# A helical minibinder on the strands of a DUF3168 protein

An exposed isoleucine, with an arginine and a histidine on the neighbouring strand, marked the middle of the binding site on this DUF3168 domain-containing protein from Selenomonadaceae.

Target sequence: METIELEAQVYTALTNDSALVALLAKGAKSVYHLQAPGDKEDRCPFLVYTPISDVPALAGDDGEISHRVTVRIHITTLDGQYGGIYRQVHRIMEGLGFFRVQAIPYMENGEKTLIVDYRIGVDSTWQQ

Starting binder: QRRRERIRAFERAMDRRFPAHNRKLATAYRRGESFDAFYALDRRFFAENQRAYRAFLRALRRQ

Modelled complex:
Amino acid sequence: METIELEAQVYTALTNDSALVALLAKGAKSVYHLQAPGDKEDRCPFLVYTPISDVPALAGDDGEISHRVTVRIHITTLDGQYGGIYRQVHRIMEGLGFFRVQAIPYMENGEKTLIVDYRIGVDSTWQQ
Amino acid sequence: QRRRERIRAFERAMDRRFPAHNRKLATAYRRGESFDAFYALDRRFFAENQRAYRAFLRALRRQ
């Protein structure tokens, strides 16, 4: 599975989940790839997702090569109410086969962003 | 087996880049930079990683 195909699966899974999009300011339109528009207070809550790593990894003792892909999700809210959104994102990402690597919160002036990294191993079929 | 050791070494080198990148985000945050700066840093980090991966593949072919 190629990284670009994986990114499409993430987008589809996030935007098609009714429980998640009901929590976002503009529903499915509040899920952004790579960056969010510079809108002000009416934009929260929203998500930004981006690939931050795609590296080769050995998948076994016989030298099979896979890829480790890490997708970063920024969950940005007013007043720090990202817990409910995080629970839905986590359920969806685990359903795709990702596992959480880390989560880092940032807070300023009533806006809070939770940055969460999800990682998955992707097999290669062209090992020689 | 030399090829496998090179792949492992590259994987470890790429993993070591993450803490430094996260510190760049923390620094941007402390300076009051907008969330656009976070997104730009993440995009740059990925682009750097992809360049390093392509260079690694070229080096592997030469061996």

The 63-residue binder laid two helices along the target's strands, spanning from target Leu58 past Ile52 to Tyr106. All complexes were modelled, and the binding outcomes were predicted from them rather than measured. Each variant was built on and compared with the best design so far, called the reference.

## The Tyr106 patch

F38Y added a hydroxyl to binder Phe38, which rested on target Tyr106 and Ile115. The predicted outcome for engagement of the target was a loss. The variant could not be placed reliably, but burying a polar group in this hydrophobic patch may have been costly.

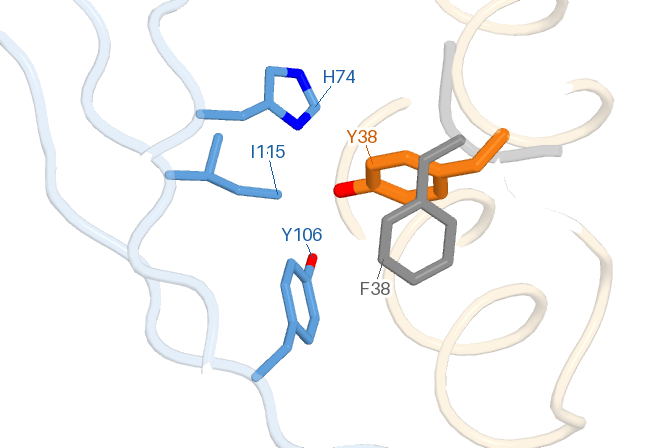
F38Y beside target His74, Tyr106 and Ile115, with the old side chain gray, the new one orange and target residues blue. Each close-up shows one of several predicted models, with close polar atoms joined by dashes; the text follows the consensus of the predictions, so the two can differ.

L25A shortened binder Leu25, which only grazed target Arg72 and Tyr106. In a word, the prediction was worse, and by a wide margin. No dependable pose emerged. The leucine may have braced the binder's helices, a role its sparse target contacts would not reveal.

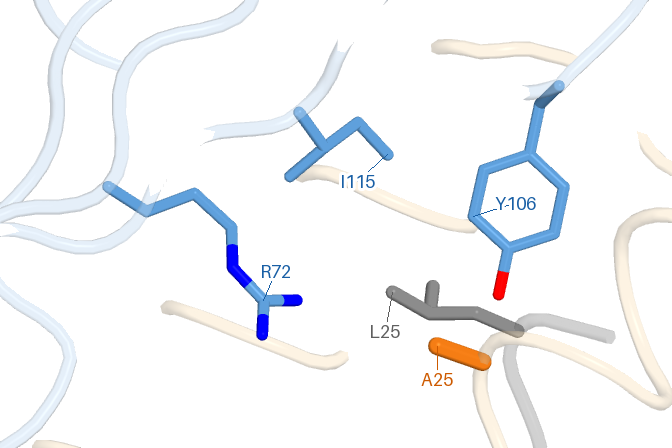
L25A near target Arg72, Tyr106 and Ile115.

## Helix 2 along the strands

Y53K replaced binder Tyr53, which lay against target Pro56 and His67. With this swap, the binder was predicted to bind more tightly, and the variant became the reference. Lys53 kept the proline contact and formed a salt bridge with target Asp54, the likely source of the gain. Binder Phe35 also reached target Glu111.

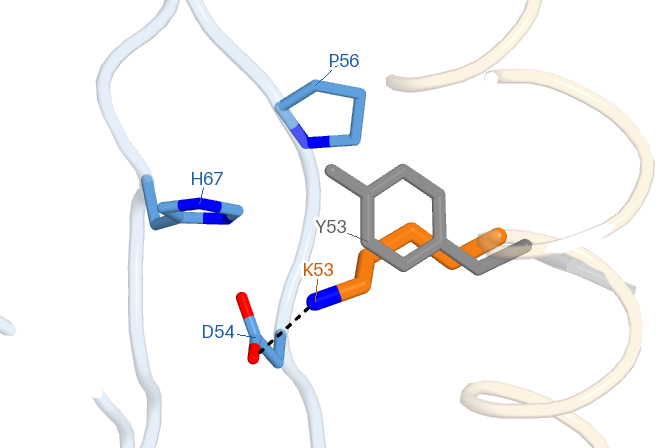
Y53K with target Asp54, Pro56 and His67.

R4D/F46W changed binder Arg4, which leaned on target Leu58, and binder Phe46, which covered target Pro51 through Asp54. The computed outcome was a large loss, with no trustworthy placement of the binder. The charge reversal, the bulkier ring or both could have been responsible.

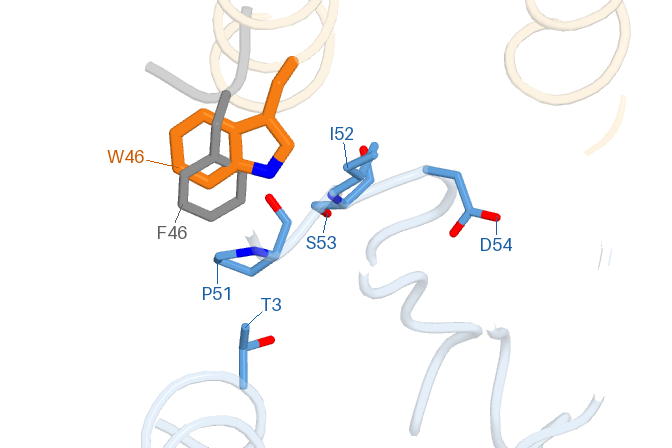
F46W with target Thr3 and Pro51 through Asp54.

F35L/N49H altered binder Phe35, which touched target Thr76 and Glu111, and binder Asn49, which hydrogen-bonded to the backbone of target Asp54. In short, the prediction was far worse. The complex was too uncertain to read, and neither swap could be blamed alone.

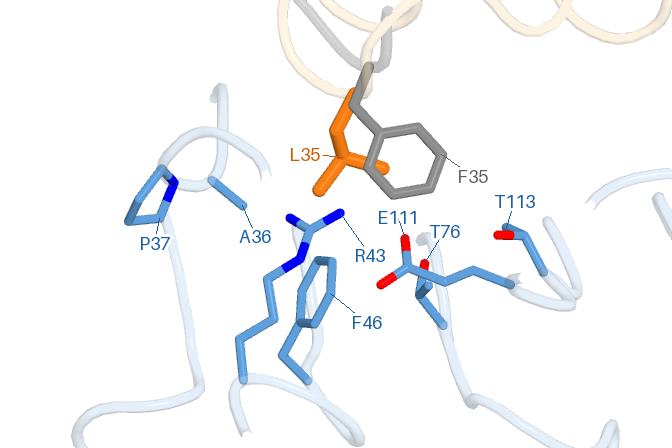
F35L, laid onto the reference's pose, near target Thr76, Glu111 and Thr113.

F35M/N49V replaced the same ring and amide with methionine and valine. The binder was expected to bind more loosely. Met35 merely brushed target Thr76, Glu111 and Thr113, while binder Val49 skimmed target Ile52 through Val55. Looser packing and the missing side-chain hydrogen bond were both plausible causes.

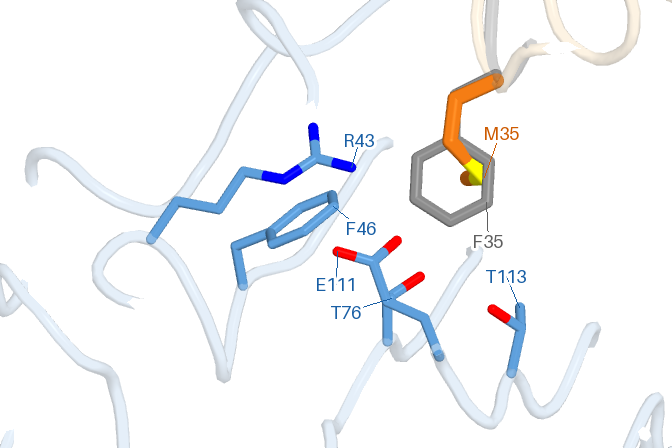
F35M near target Thr76, Glu111 and Thr113.

## The Met107 edge and the target's arginines

Y29L replaced binder Tyr29, which contacted target Tyr106, Glu108 and Asn109 and hydrogen-bonded to the Asn109 backbone. The predicted effect on engagement was a large loss. Leu29 retained only the Tyr106 contact, suggesting that hydrophobic bulk could not stand in for a polar link to this edge.

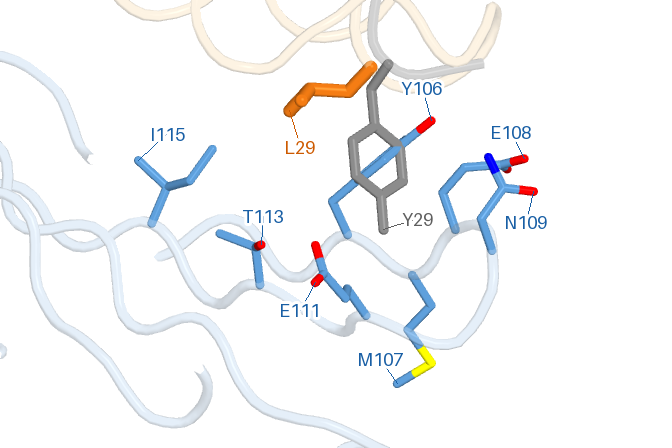
Y29L beside target Tyr106, Met107, Glu108 and Asn109.

E11Y/D42H exchanged two binder acids: Glu11, salt-bridged to target Arg68, and Asp42, which paired with target Arg72, hydrogen-bonded to His74 and touched Ile52. Summed up, the modelled result was far worse. No reliable pose was found. Removing partners of both arginines probably hurt, as might the added bulk.

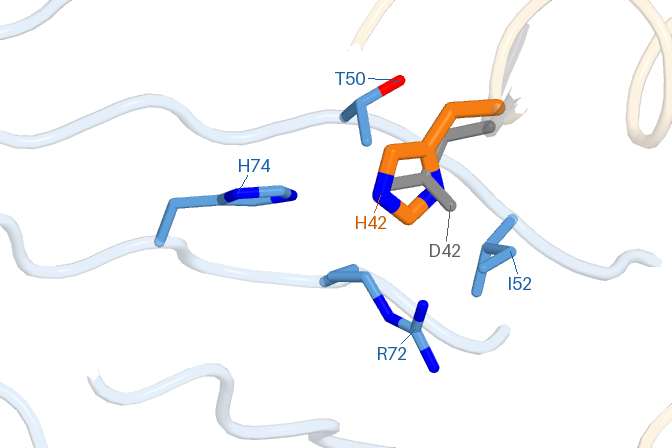
D42H, laid onto the reference's pose, with target Thr50, Ile52, Arg72 and His74.

E11Q neutralised binder Glu11, the partner of target Arg68, while keeping its size. The binder was predicted to bind about as before, and the reference stayed. Gln11 hydrogen-bonded to the backbone of target Pro56, perhaps offsetting the lost salt bridge.

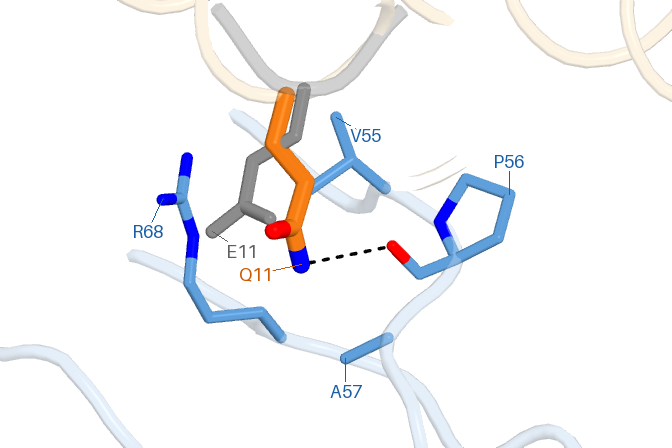
E11Q with target Val55, Pro56, Ala57 and Arg68.

## From Ile52 across the sheet

F45Y added a hydroxyl to binder Phe45, which sat on target Ile52. The predicted outcome was an improvement, and the swap was carried forward. Tyr45 still rested on Ile52, so the local contacts did not explain the gain. Elsewhere, binder Arg4 bonded to the backbone of target Asp61, binder Glu11 met target Val55, and binder Phe35 left target Thr76 and Glu111 for Met107, hinting at a small shift in seating.

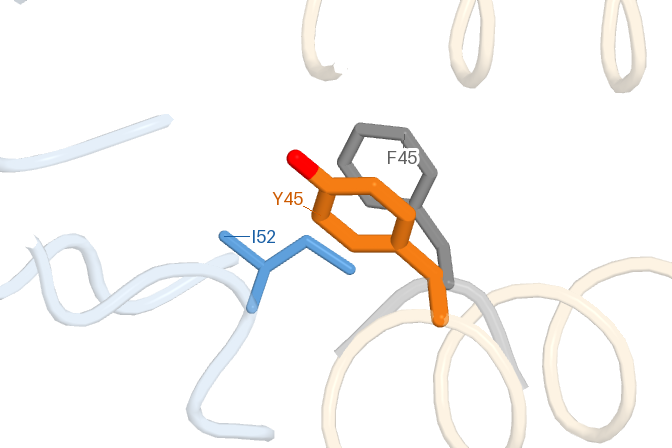
F45Y against target Ile52.

Y29N/D36Q changed binder Tyr29, by then lying on target Tyr106 and Met107 and bonded to the latter's backbone, and binder Asp36, which scarcely reached target Ala36. In a word, the prediction was better, and this became the reference. Asn29 kept the Tyr106 contact and the backbone bond, while Gln36 added a hydrogen bond to the Ala36 backbone. Binder Phe35 and Phe38 gained target Glu111 and His74, respectively. Neither swap was tested alone, but the contrast with Y29L suggested that position 29 needed a hydrogen bond more than a ring.

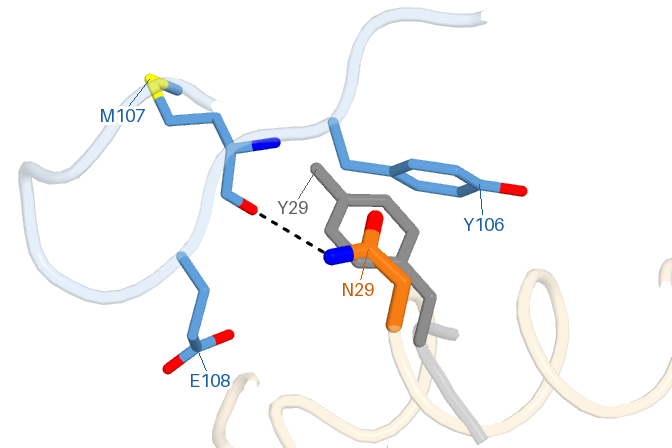
Y29N beside target Tyr106, Met107 and Glu108.

H21L/A28M altered binder His21, in glancing contact with target Arg72, and binder Ala28, which had no lasting target contact. The binder was predicted to bind far more loosely. Leu21 grazed target Ile52 and Arg72, Met28 found no steady partner, and binder Phe38 lost target His74. Other contacts were gained, leaving so large a drop unexplained.

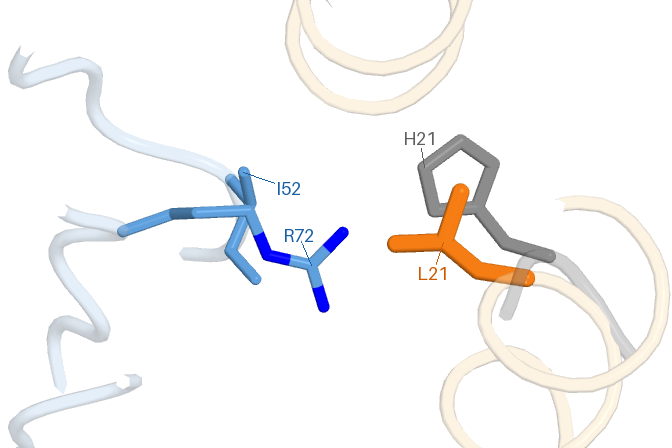
H21L near target Ile52 and Arg72.

F35M/N49T replaced binder Phe35, now nestled among target Tyr106 through Glu108, Glu111 and Thr113, and binder Asn49, which touched target Ser53 and bonded to the Asp54 backbone. The computed outcome was a large loss. Met35 moved to target His74 and made a backbone hydrogen bond to Glu108. Thr49 lacked the Asp54 bond, and binder Asn29 lost its bond to target Met107. The ring, the amide or both seemed hard to replace.

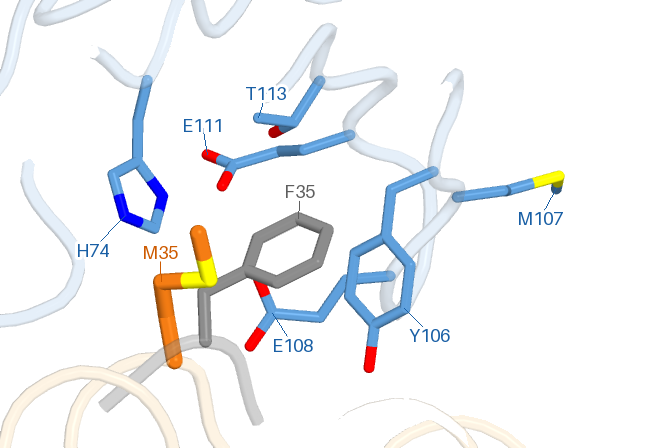
F35M among target His74, Tyr106, Met107, Glu108, Glu111 and Thr113.

H21L/D42N changed binder His21, which brushed target Arg72, and binder Asp42, which salt-bridged that arginine and touched target Ile52. In a word, the prediction was neutral, and neither swap was kept. Leu21 settled on Ile52, while Asn42 contacted target Thr50 and Ile52 and hydrogen-bonded to Arg72 and His74, possibly replacing the charge pair. Tolerance of Leu21 here cast suspicion on A28M in the earlier pair, without proving it responsible.

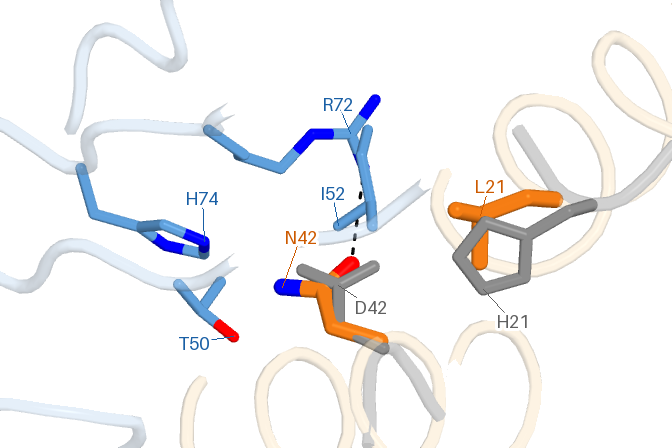
D42N and H21L with target Thr50, Ile52, Arg72 and His74.

F18Q put an amide in place of binder Phe18, which lay on target Ile52. The binder was expected to hold the target more loosely. Gln18 left the isoleucine and hydrogen-bonded to target Asp117, while binder Arg4 lost its bond to target Asp61. New polar contacts apparently did not repay the lost hydrophobic cover.

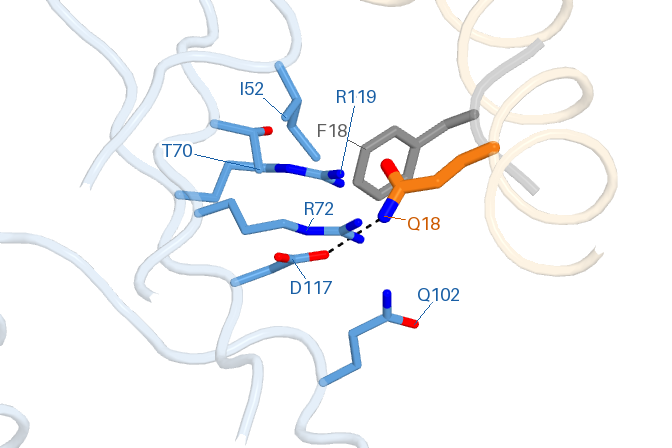
F18Q near target Ile52, Thr70, Arg72 and Asp117.

## The Leu58 end

R8L replaced binder Arg8, which leaned on target Leu58. The predicted outcome was essentially no change, so the reference stood. Leu8 made the same contact, suggesting that the arginine's carbon chain mattered more there than its charge.

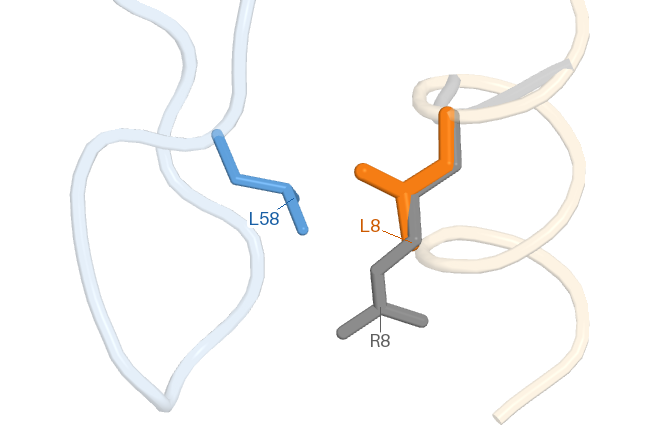
R8L against target Leu58.

I7V trimmed binder Ile7, which sat among target Ala57, Leu58 and Ile65. Summed up, the prediction was neutral, and the swap was not kept. Val7 reached the same residues and apparently filled the space adequately, although binder Phe38 lost target His74.

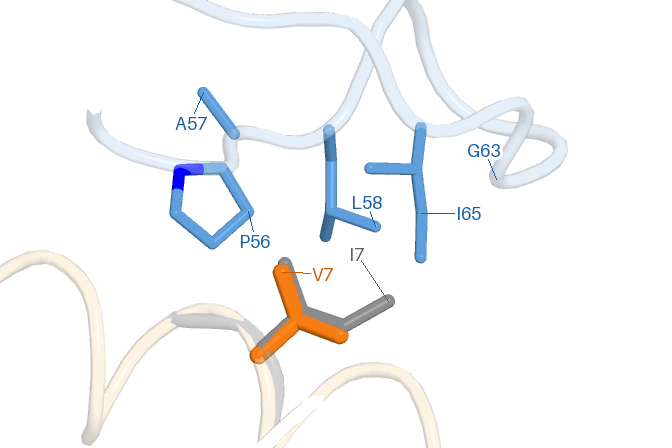
I7V with target Ala57, Leu58 and Ile65.

## The whole interface

The best design carried Y29N/D36Q/F45Y/Y53K. It was predicted to bind far better than the start, with a confidently modelled interface.

Final binder: QRRRERIRAFERAMDRRFPAHNRKLATANRRGESFQAFYALDRRYFAENQRAKRAFLRALRRQ

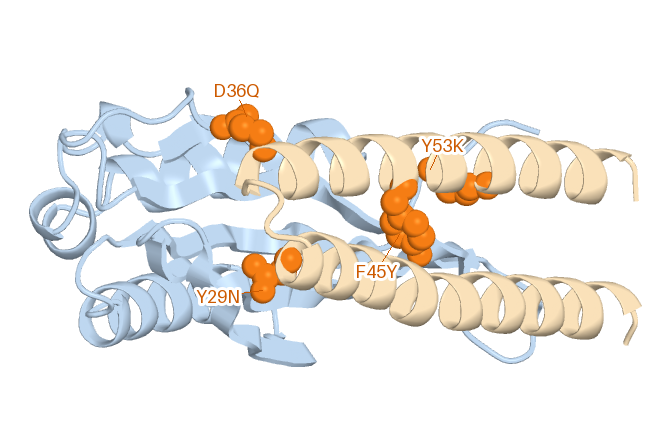
The final complex, with the target pale blue, the binder pale orange and side chains that differ from the start as orange spheres.

The predictions favoured aromatic cover over target Ile52, supplied by binder Phe18, Tyr45 and Phe46, with binder Phe35 and Phe38 on the patch around target Tyr106. They favoured lysine at binder position 53 opposite target Asp54, and amides at binder positions 29, 36 and 49 that could reach the target's backbone, though those amides were only judged in paired swaps. Binder positions 11 and 42, facing the target's arginines, accepted an acid or its matching amide, the latter tested at 42 only alongside H21L. Near target Leu58, binder positions 7 and 8 tolerated other aliphatic side chains.

The predictions argued against shrinking binder Leu25 to alanine, adding a hydroxyl to Phe38, trading Phe18 for glutamine, or leaving position 29 without a hydrogen-bonding side chain. They also disfavoured every joint replacement of Phe35 and Asn49 tried, and the pairs R4D/F46W, E11Y/D42H and H21L/A28M, each of which introduced a bulkier residue.